# A nanobody against a helix-and-strand surface of a fungal DNA repair protein

The binder covers a helical face and an adjoining strand of a DNA repair protein from Sordariomycetes. The target sequence may represent one domain of that protein, and the binder is a 112-residue nanobody (VHH).

Target: MTSTTPLEDAIRAKVMAAFNPQTLEIYNDSHLHSHHKAMQGSTSRETHFRLVITSDVFQSKMQPTRHRMVYALLRDEMAREGGIHALQLKTLTPEEEERQMLKKQKAAEAAEAEAQKTEETLPPQSTT

Starting binder: EVQLVESGGGLVQAGGSLRLSCVASGIIVEDNFMAWYRQPPGNERDWVATIFGRFINLADSVKGRFTVSRDNAKNTLYLQMNSLEPEDTATYYCWDSTSDIWGQGTLVTVSS

Modelled complex:
């Protein structure tokens, strides 16, 4: 079996080995940019990526330091012709990921409660 | 010597827009790993954005509202801030990683 996503496979292998992440999400957004003039004549289908990486290796490190760690790890993939052209990073510690999930949950619960409260008190209206 | 000078801050109503500038001397903005930070009143500095070459990353709290760009001819880094919220009130700084130099900051106040 031959992979049809060799660059994504390489990113996954390198990130898993170097960062041992609790969460690794790799999104290939290259298809959203296939008509871009800079991509004319290119056969690469793997040029625009978004990575979500949650790992203990980011503990006590500021975001620019975490980004530099990823850039250093993926230097060859970023430099080569037909490689990574755009790279979006979300780099978290497990504690940060947990706090973000809890914050999102509480915000969703509050928004749902406010929407329900508004529905209960809103008088019937005509649509225009 | 390396100097970074921020400007463009001011008072704006919620929902409004501002563009901040960071004019650099002593370094080449295009070649350097740089960042935007902000310090809300009474709080620690928070990371906002990182730029290195063509690679830009933004904090989740500002994604979709802020963008980063640069003008290499003017050796200037920009932060475009749209859909501003009161929580965006802070002094904004640019920072260069190689020299570890910070600008003096520009105050942004977002009123509701």
């Amino acid at each position: 079996m031959t992979s049809t996503t060799p660059l994504e496979d390489a990113i996954r292998a390198k990130v898993m080995a170097a960062f041992n992440p609790q969460t690794l999400e790799i999104y290939n957004d290259s298809h959203l940019h296939s008509h871009h003039k800079a991509m004319q004549g290119s056969t690469s289908r793997e040029t625009h990526f978004r990575l979500v990486i949650t790992s203990d290796v980011f503990q006590s490190k500021m975001q620019p330091t975490r980004h530099r760690m990823v850039y250093a790890l993926l230097r060859d993939e970023m430099a080569r012709e037909g490689g990574i052209h755009a790279l979006q990073l979300k780099t978290l510690t497990p504690e940060e990921e947990e706090r973000q999930m809890l914050k999102k949950q509480k915000a969703a619960e509050a928004a749902e409660a406010e929407a329900q409260k508004t529905e209960e008190t809103l008088p019937p209206q005509s649509t225009t | 010597e390396v100097q970074l000078v921020e400007s463009g801050g001011g008072l704006v109503q919620a929902g409004g827009s501002l563009r901040l500038s960071c004019v650099a001397s002593g370094i080449i903005v295009e070649d350097n790993f740089m960042a935007w930070y902000r310090q809300p009143p009474g709080n620690e500095r928070d990371w906002v954005a990182t730029i290195f070459g063509r690679f830009i990353n933004l904090a989740d709290s500002v994604k979709g509202r802020f963008t980063v760009s640069r003008d290499n001819a003017k050796n200037t880094l920009y932060l475009q801030m749209n859909s501003l919220e009161p929580e965006d009130t802070a002094t904004y700084y640019c920072w260069d990683s190689t020299s570890d130099i910070w600008g003096q900051g520009t105050l942004v106040t977002v009123s509701s």

Numbering is sequential along each chain, not by an antibody scheme. The target's helical surface presents Gln63, Pro64, His67, Arg68, Tyr71 and Met78, its strand runs from Ala86 to Lys90, and its loops contribute Met62, Ile84 and His85.

Every structure and outcome here reflects a computed view of the interface, not a laboratory measurement. Each trial makes one or two replacements in the parent, the best design so far, and is compared with it.

## CDR2 and CDR1 around target Tyr71 and Met78

Trial 1 combines F52W and I56N in CDR2, where Phe52 rests against target Tyr71 and the Ile56 backbone hydrogen-bonds to target Gln88. The binder carrying both is predicted to outperform the starting design and becomes the parent. Trp52 and Asn56 keep the same contacts, which leaves the gain unexplained, and neither replacement can be credited alone.

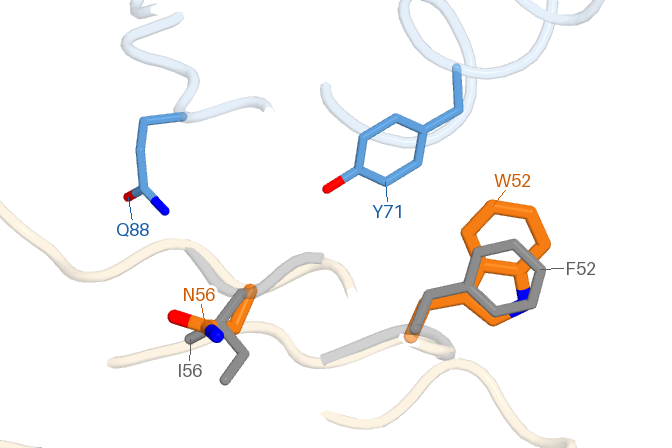
F52W and I56N beside target Tyr71 and Gln88, with old side chains gray, new ones orange and target residues blue. Only one of the repeated predictions is pictured each time, with dashes for its possible hydrogen bonds; the text counts only contacts that most of the models share.

Trial 2 makes F33K in CDR1, where Phe33 lies against target Pro64, Arg68 and Tyr71. Next to the parent, the variant is predicted to bind far worse. No reliable pose emerges. A positive charge is probably ill suited to a packed site beside Arg68.

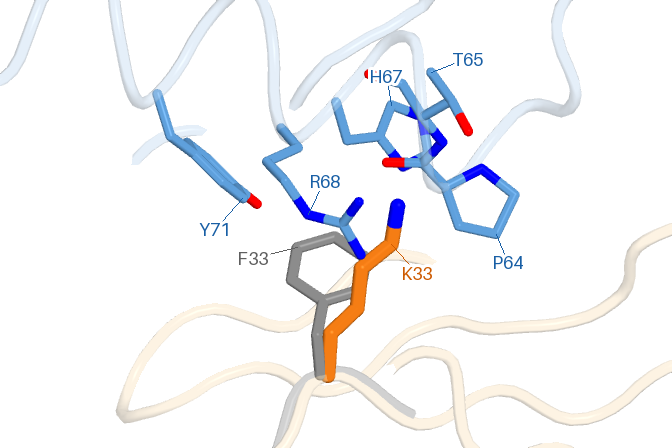
F33K laid onto the parent's pose, with target Pro64, Thr65, His67, Arg68 and Tyr71.

Trial 3 makes R54G in CDR2, where Arg54 hydrogen-bonds to the backbone of target Met78, Ile84 and His85. The variant shows reduced predicted binding. Gly54 holds no lasting contact, and a new one between binder Trp95 and target Met62 apparently does not make up for the lost bonds.

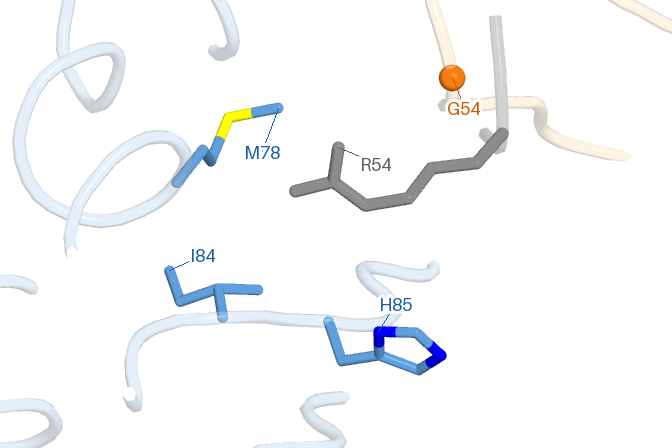
R54G with target Met78, Ile84 and His85.

Trial 4 pairs R54S, at that same backbone-binding position, with S97W in CDR3, where Ser97 hydrogen-bonds to target Arg68. Predicted affinity declines steeply from the parent's. The complex cannot be modelled with confidence. Losing the arginine probably contributes and tryptophan may crowd Arg68, but the two effects are not separated.

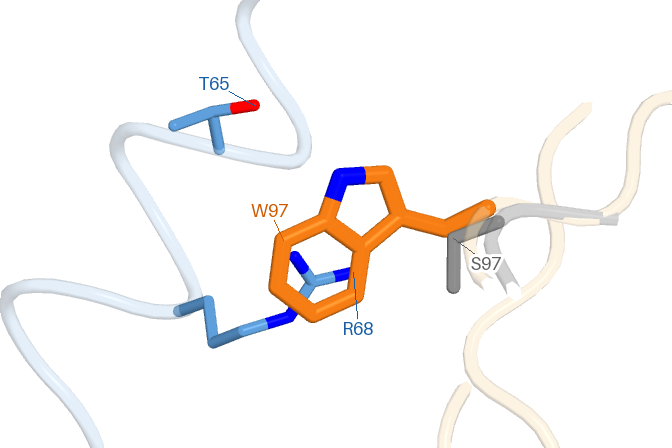
S97W laid onto the parent's pose, with target Thr65 and Arg68.

Trial 5 makes T50R in CDR2, where Thr50 hydrogen-bonds to target His67. The variant's modelled binding falls far below the parent's. Its placement on the target is uncertain, plausibly because a long, charged side chain cannot fit where threonine meets the helix.

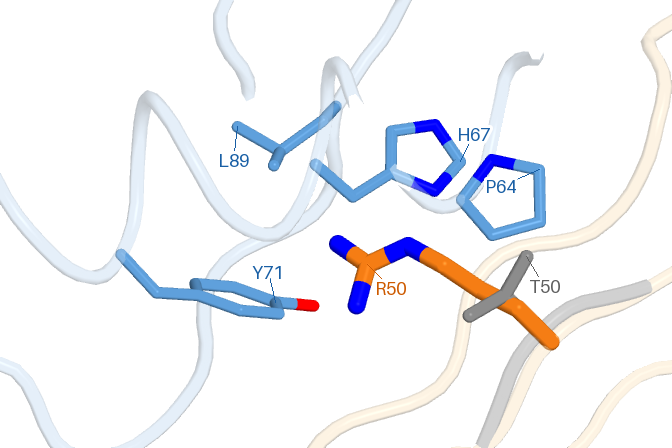
T50R laid onto the parent's pose, with target Pro64, His67, Tyr71 and Leu89.

## CDR3 at target Arg68, and the CDR2 loop

Trial 6 makes S97E, replacing the serine that bonds to target Arg68. This binder is predicted to match the parent and is not carried forward. Glu97 lies along Arg68 and forms a salt bridge with it, a chemically suitable pairing that brings no clear gain in this parent.

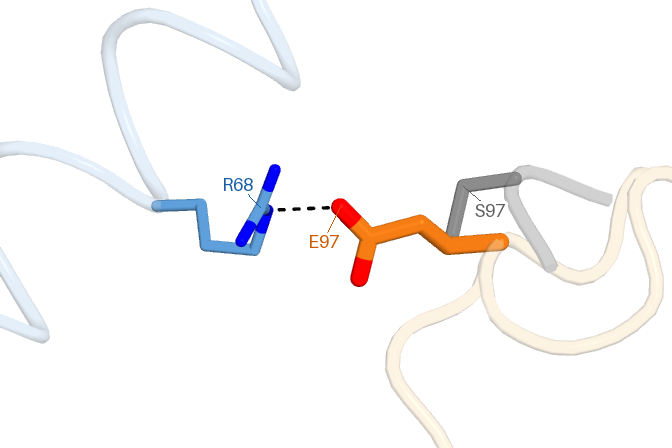
S97E with target Arg68.

Trial 7 combines W52M and W95V. Binder Trp52 contacts target Tyr71, and Trp95 in CDR3 contacts target Pro64. The variant is expected to bind about as well as the parent, which is retained. Met52 still meets Tyr71, Val95 has no stable contact, and binder Ser97 now bonds to target Arg68 through its own backbone. Neither tryptophan appears essential, at least when both are replaced together.

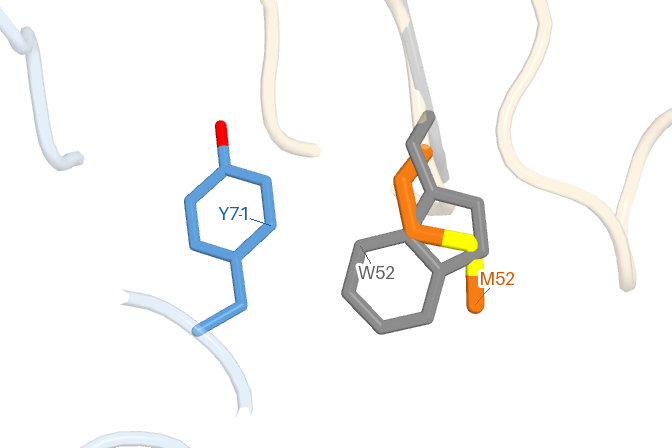
W52M with target Tyr71.

Trial 8 makes S97N, again at the serine bonded to target Arg68. Predicted binding is essentially unchanged, and the parent stays. Asn97 touches Arg68 without the hydrogen bond, suggesting that the bond is dispensable.

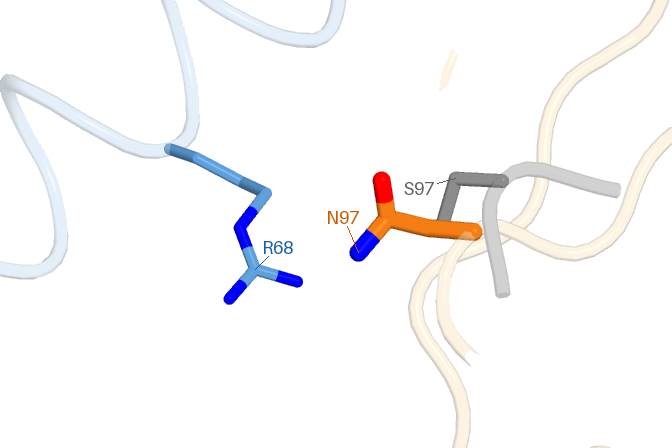
S97N with target Arg68.

Trial 9 makes R54P, replacing the arginine that reaches the target backbone at Met78, Ile84 and His85. Computed affinity declines from the parent's. Pro54 makes no persistent contact, while binder Trp95 gains target Met62. The resemblance to R54G points to the missing bonds more than to proline's rigidity.

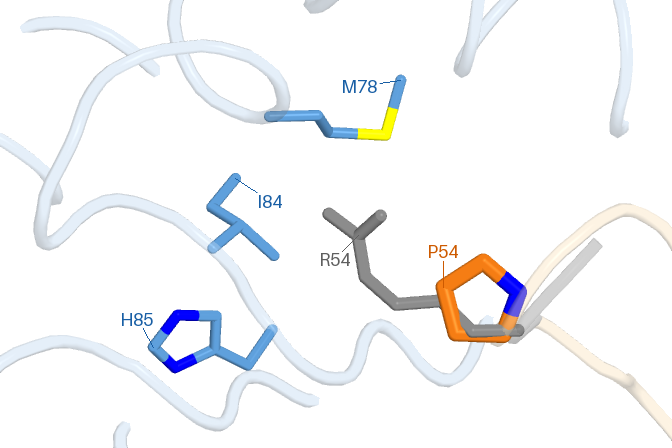
R54P with target Met78, Ile84 and His85.

Trial 10 makes R54T at the same backbone-binding arginine. The variant's predicted binding falls short of the parent's. Thr54 also fails to engage the target steadily, and binder Trp95 again picks up target Met62. Threonine can donate a hydrogen bond but probably lacks the necessary reach.

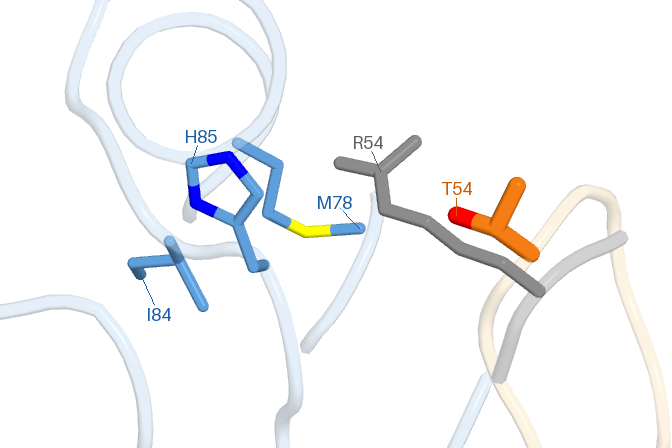
R54T with target Met78, Ile84 and His85.

## The helical face and the neighbouring strand

Trial 11 makes F33L, replacing the ring that sits on target Pro64, Arg68 and Tyr71. The binder carrying it is predicted to outperform the parent and takes its place. Leu33 keeps all three contacts, while binder Thr50 gains packing against target His67 and binder Trp95 against target Met62. A smaller hydrophobic side chain may let the binder settle closer to the helix.

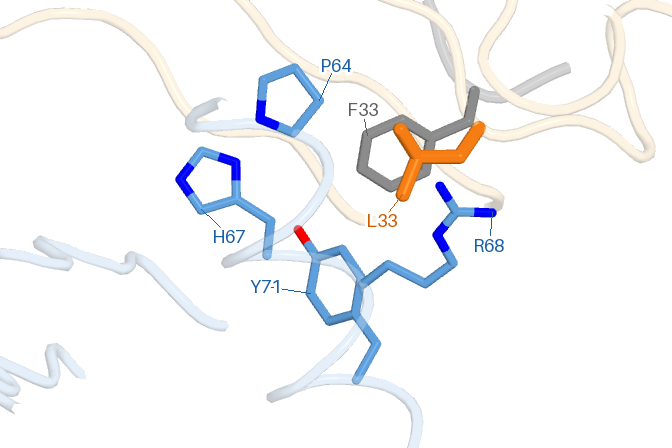
F33L with target Pro64, His67, Arg68 and Tyr71.

Trial 12 makes T50V. In this parent, Thr50 touches target Pro64 and His67 and hydrogen-bonds to the latter. Next to the parent, the variant is predicted to bind far worse. Val50 keeps the packing but not the bond, and binder Trp95 loses target Met62. Since valine has nearly threonine's shape, the hydroxyl is probably what matters.

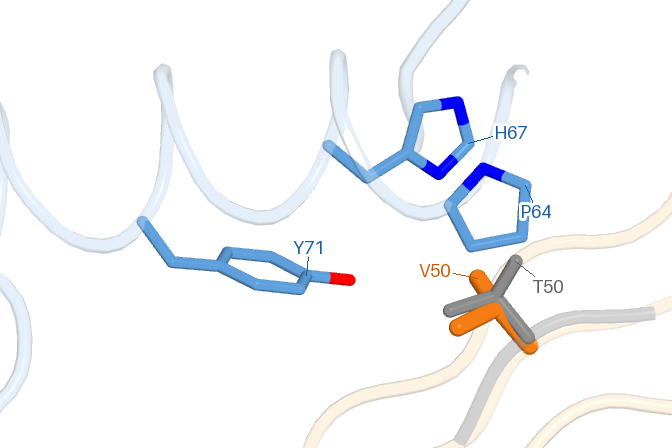
T50V with target Pro64, His67 and Tyr71.

Trial 13 makes N56V, where Asn56 now only grazes target Tyr71 and Leu87. The variant shows about the same predicted binding and is not kept. Val56 brushes Leu87 alone, so this side chain seems to contribute little directly.

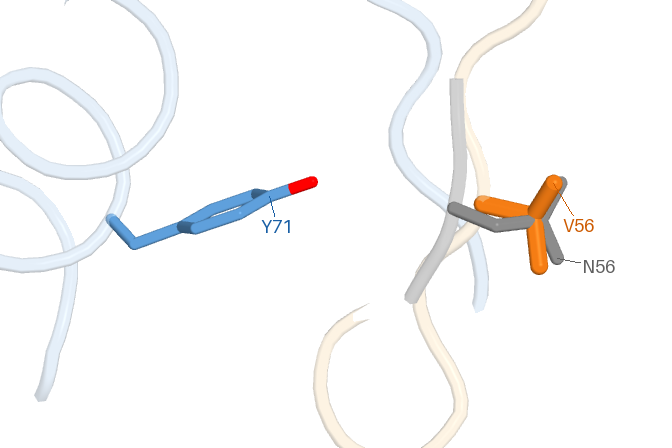
N56V with target Tyr71.

Trial 14 makes L33N at the leucine contacting target Pro64, Arg68 and Tyr71. Predicted affinity drops below the parent's. Asn33 touches Pro64 and hydrogen-bonds to its backbone but loses the other two residues. With F33K, this suggests that the site prefers a nonpolar side chain.

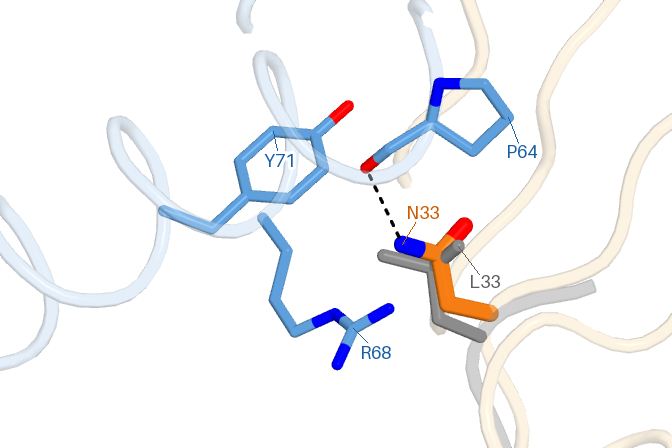
L33N with target Pro64, Arg68 and Tyr71.

Trial 15 makes F55L in CDR2, where Phe55 spans helix and strand, touching target Tyr71, Met78, Ala86 and Leu87. In modelled binding, the variant underperforms the parent. Leu55 loses Leu87, although binder Asn57 gains contact with target Gln88. Leucine probably fills this space less completely than an aromatic ring.

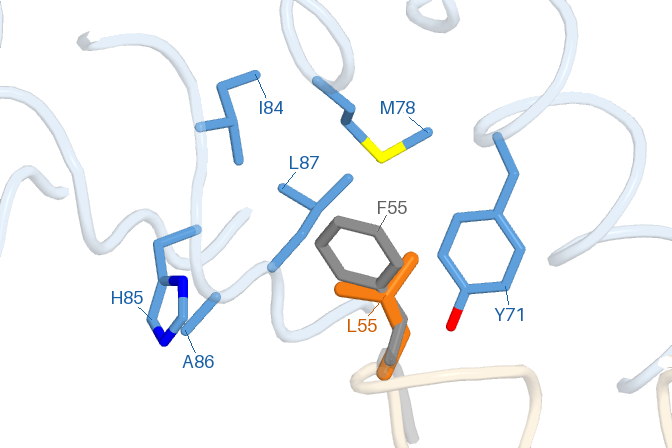
F55L with target Tyr71, Met78 and Ile84 through Leu87.

Trial 16 combines F55W, at the same ring, with N57S in CDR2. Asn57 contacts target His67 and Leu89 and hydrogen-bonds to target Tyr71 and the Leu89 backbone. This binder is predicted to bind less well than the parent. The pose shifts: Trp55 meets target Tyr71, Met78, Ile84 and His85, and Ser57 keeps only the Leu89 bond. Binder Leu33 loses Tyr71, and binder Arg54 loses its bonds to Ile84 and His85. These losses may explain the decline, but this trial alone cannot assign it to either replacement.

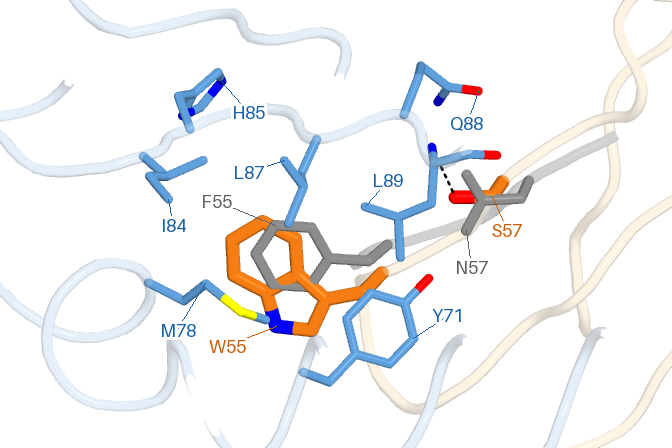
F55W and N57S with target Tyr71, Met78, Ile84, His85 and Leu87 through Leu89.

Trial 17 makes F55W alone, at the ring touching target Tyr71, Met78, Ala86 and Leu87. Its predicted binding parallels that of the parent, which is retained. Trp55 keeps these contacts and adds target Ile84 and His85. The larger ring is tolerated, which implicates N57S, alone or together with F55W, in the preceding decline.

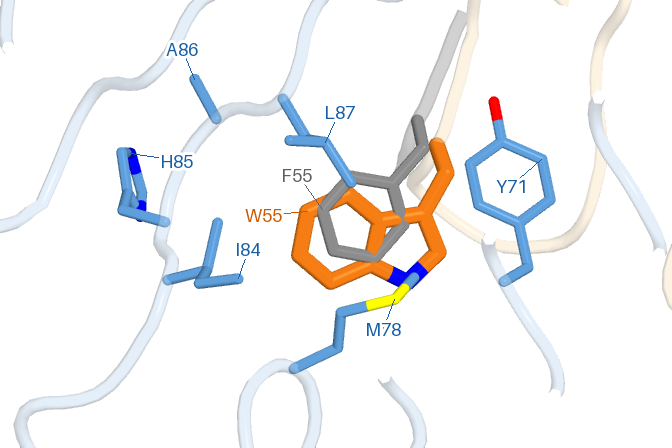
F55W with target Tyr71, Met78 and Ile84 through Leu87.

Trial 18 makes S97E in the current parent, where Ser97 only skims target Arg68. The variant is predicted to bind better and becomes the parent. Glu97 packs against Arg68 and forms a salt bridge, just as in trial 6, where it brought no gain. The two parents differ only by F33L, so the benefit may arise because glutamate now replaces a marginal contact instead of a hydrogen bond.

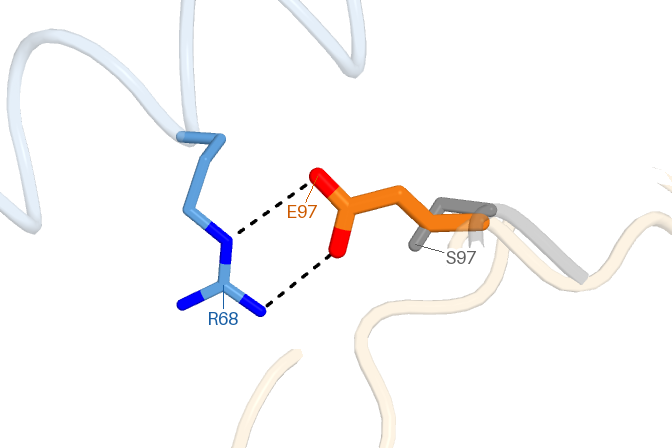
S97E with target Arg68.

## What the target wants from a binder

The best design overall is that of trial 18, carrying F33L, F52W, I56N and S97E. It is predicted to bind far better than the starting design, and its interface is modelled with confidence.

Final binder: EVQLVESGGGLVQAGGSLRLSCVASGIIVEDNLMAWYRQPPGNERDWVATIWGRFNNLADSVKGRFTVSRDNAKNTLYLQMNSLEPEDTATYYCWDETSDIWGQGTLVTVSS

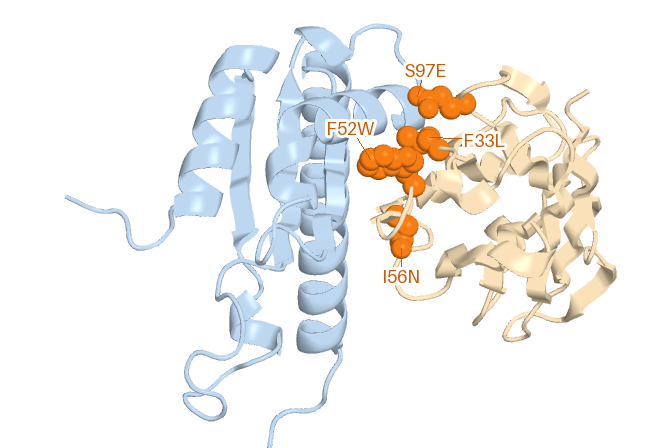
The final complex, with the target pale blue, the binder pale orange and side chains that differ from the start as orange spheres.

On the helix, the predictions favor a hydrophobic residue at binder position 33, with leucine ahead of phenylalanine, and a threonine at 50 whose hydroxyl can bond to target His67. Glutamate at 97 complements target Arg68, though its advantage appears only alongside Leu33.

Toward the strand, they favor the reach of binder Arg54 to the target backbone, an aromatic ring at 55, and probably Asn57, which links target Tyr71 and Leu89. Binder positions 52, 56 and 95 appear more tolerant. Binder Ala35, Tyr37 and Trp47 pack around target Pro64, and binder Asp60 forms a salt bridge with target Lys90, but none of these is tested by replacement.

The predictions disfavor lysine or asparagine at binder position 33, arginine or valine at 50, short residues at 54 and leucine at 55. Serine at 57 and tryptophan at 97 are also suspect, although each appears only in a double replacement.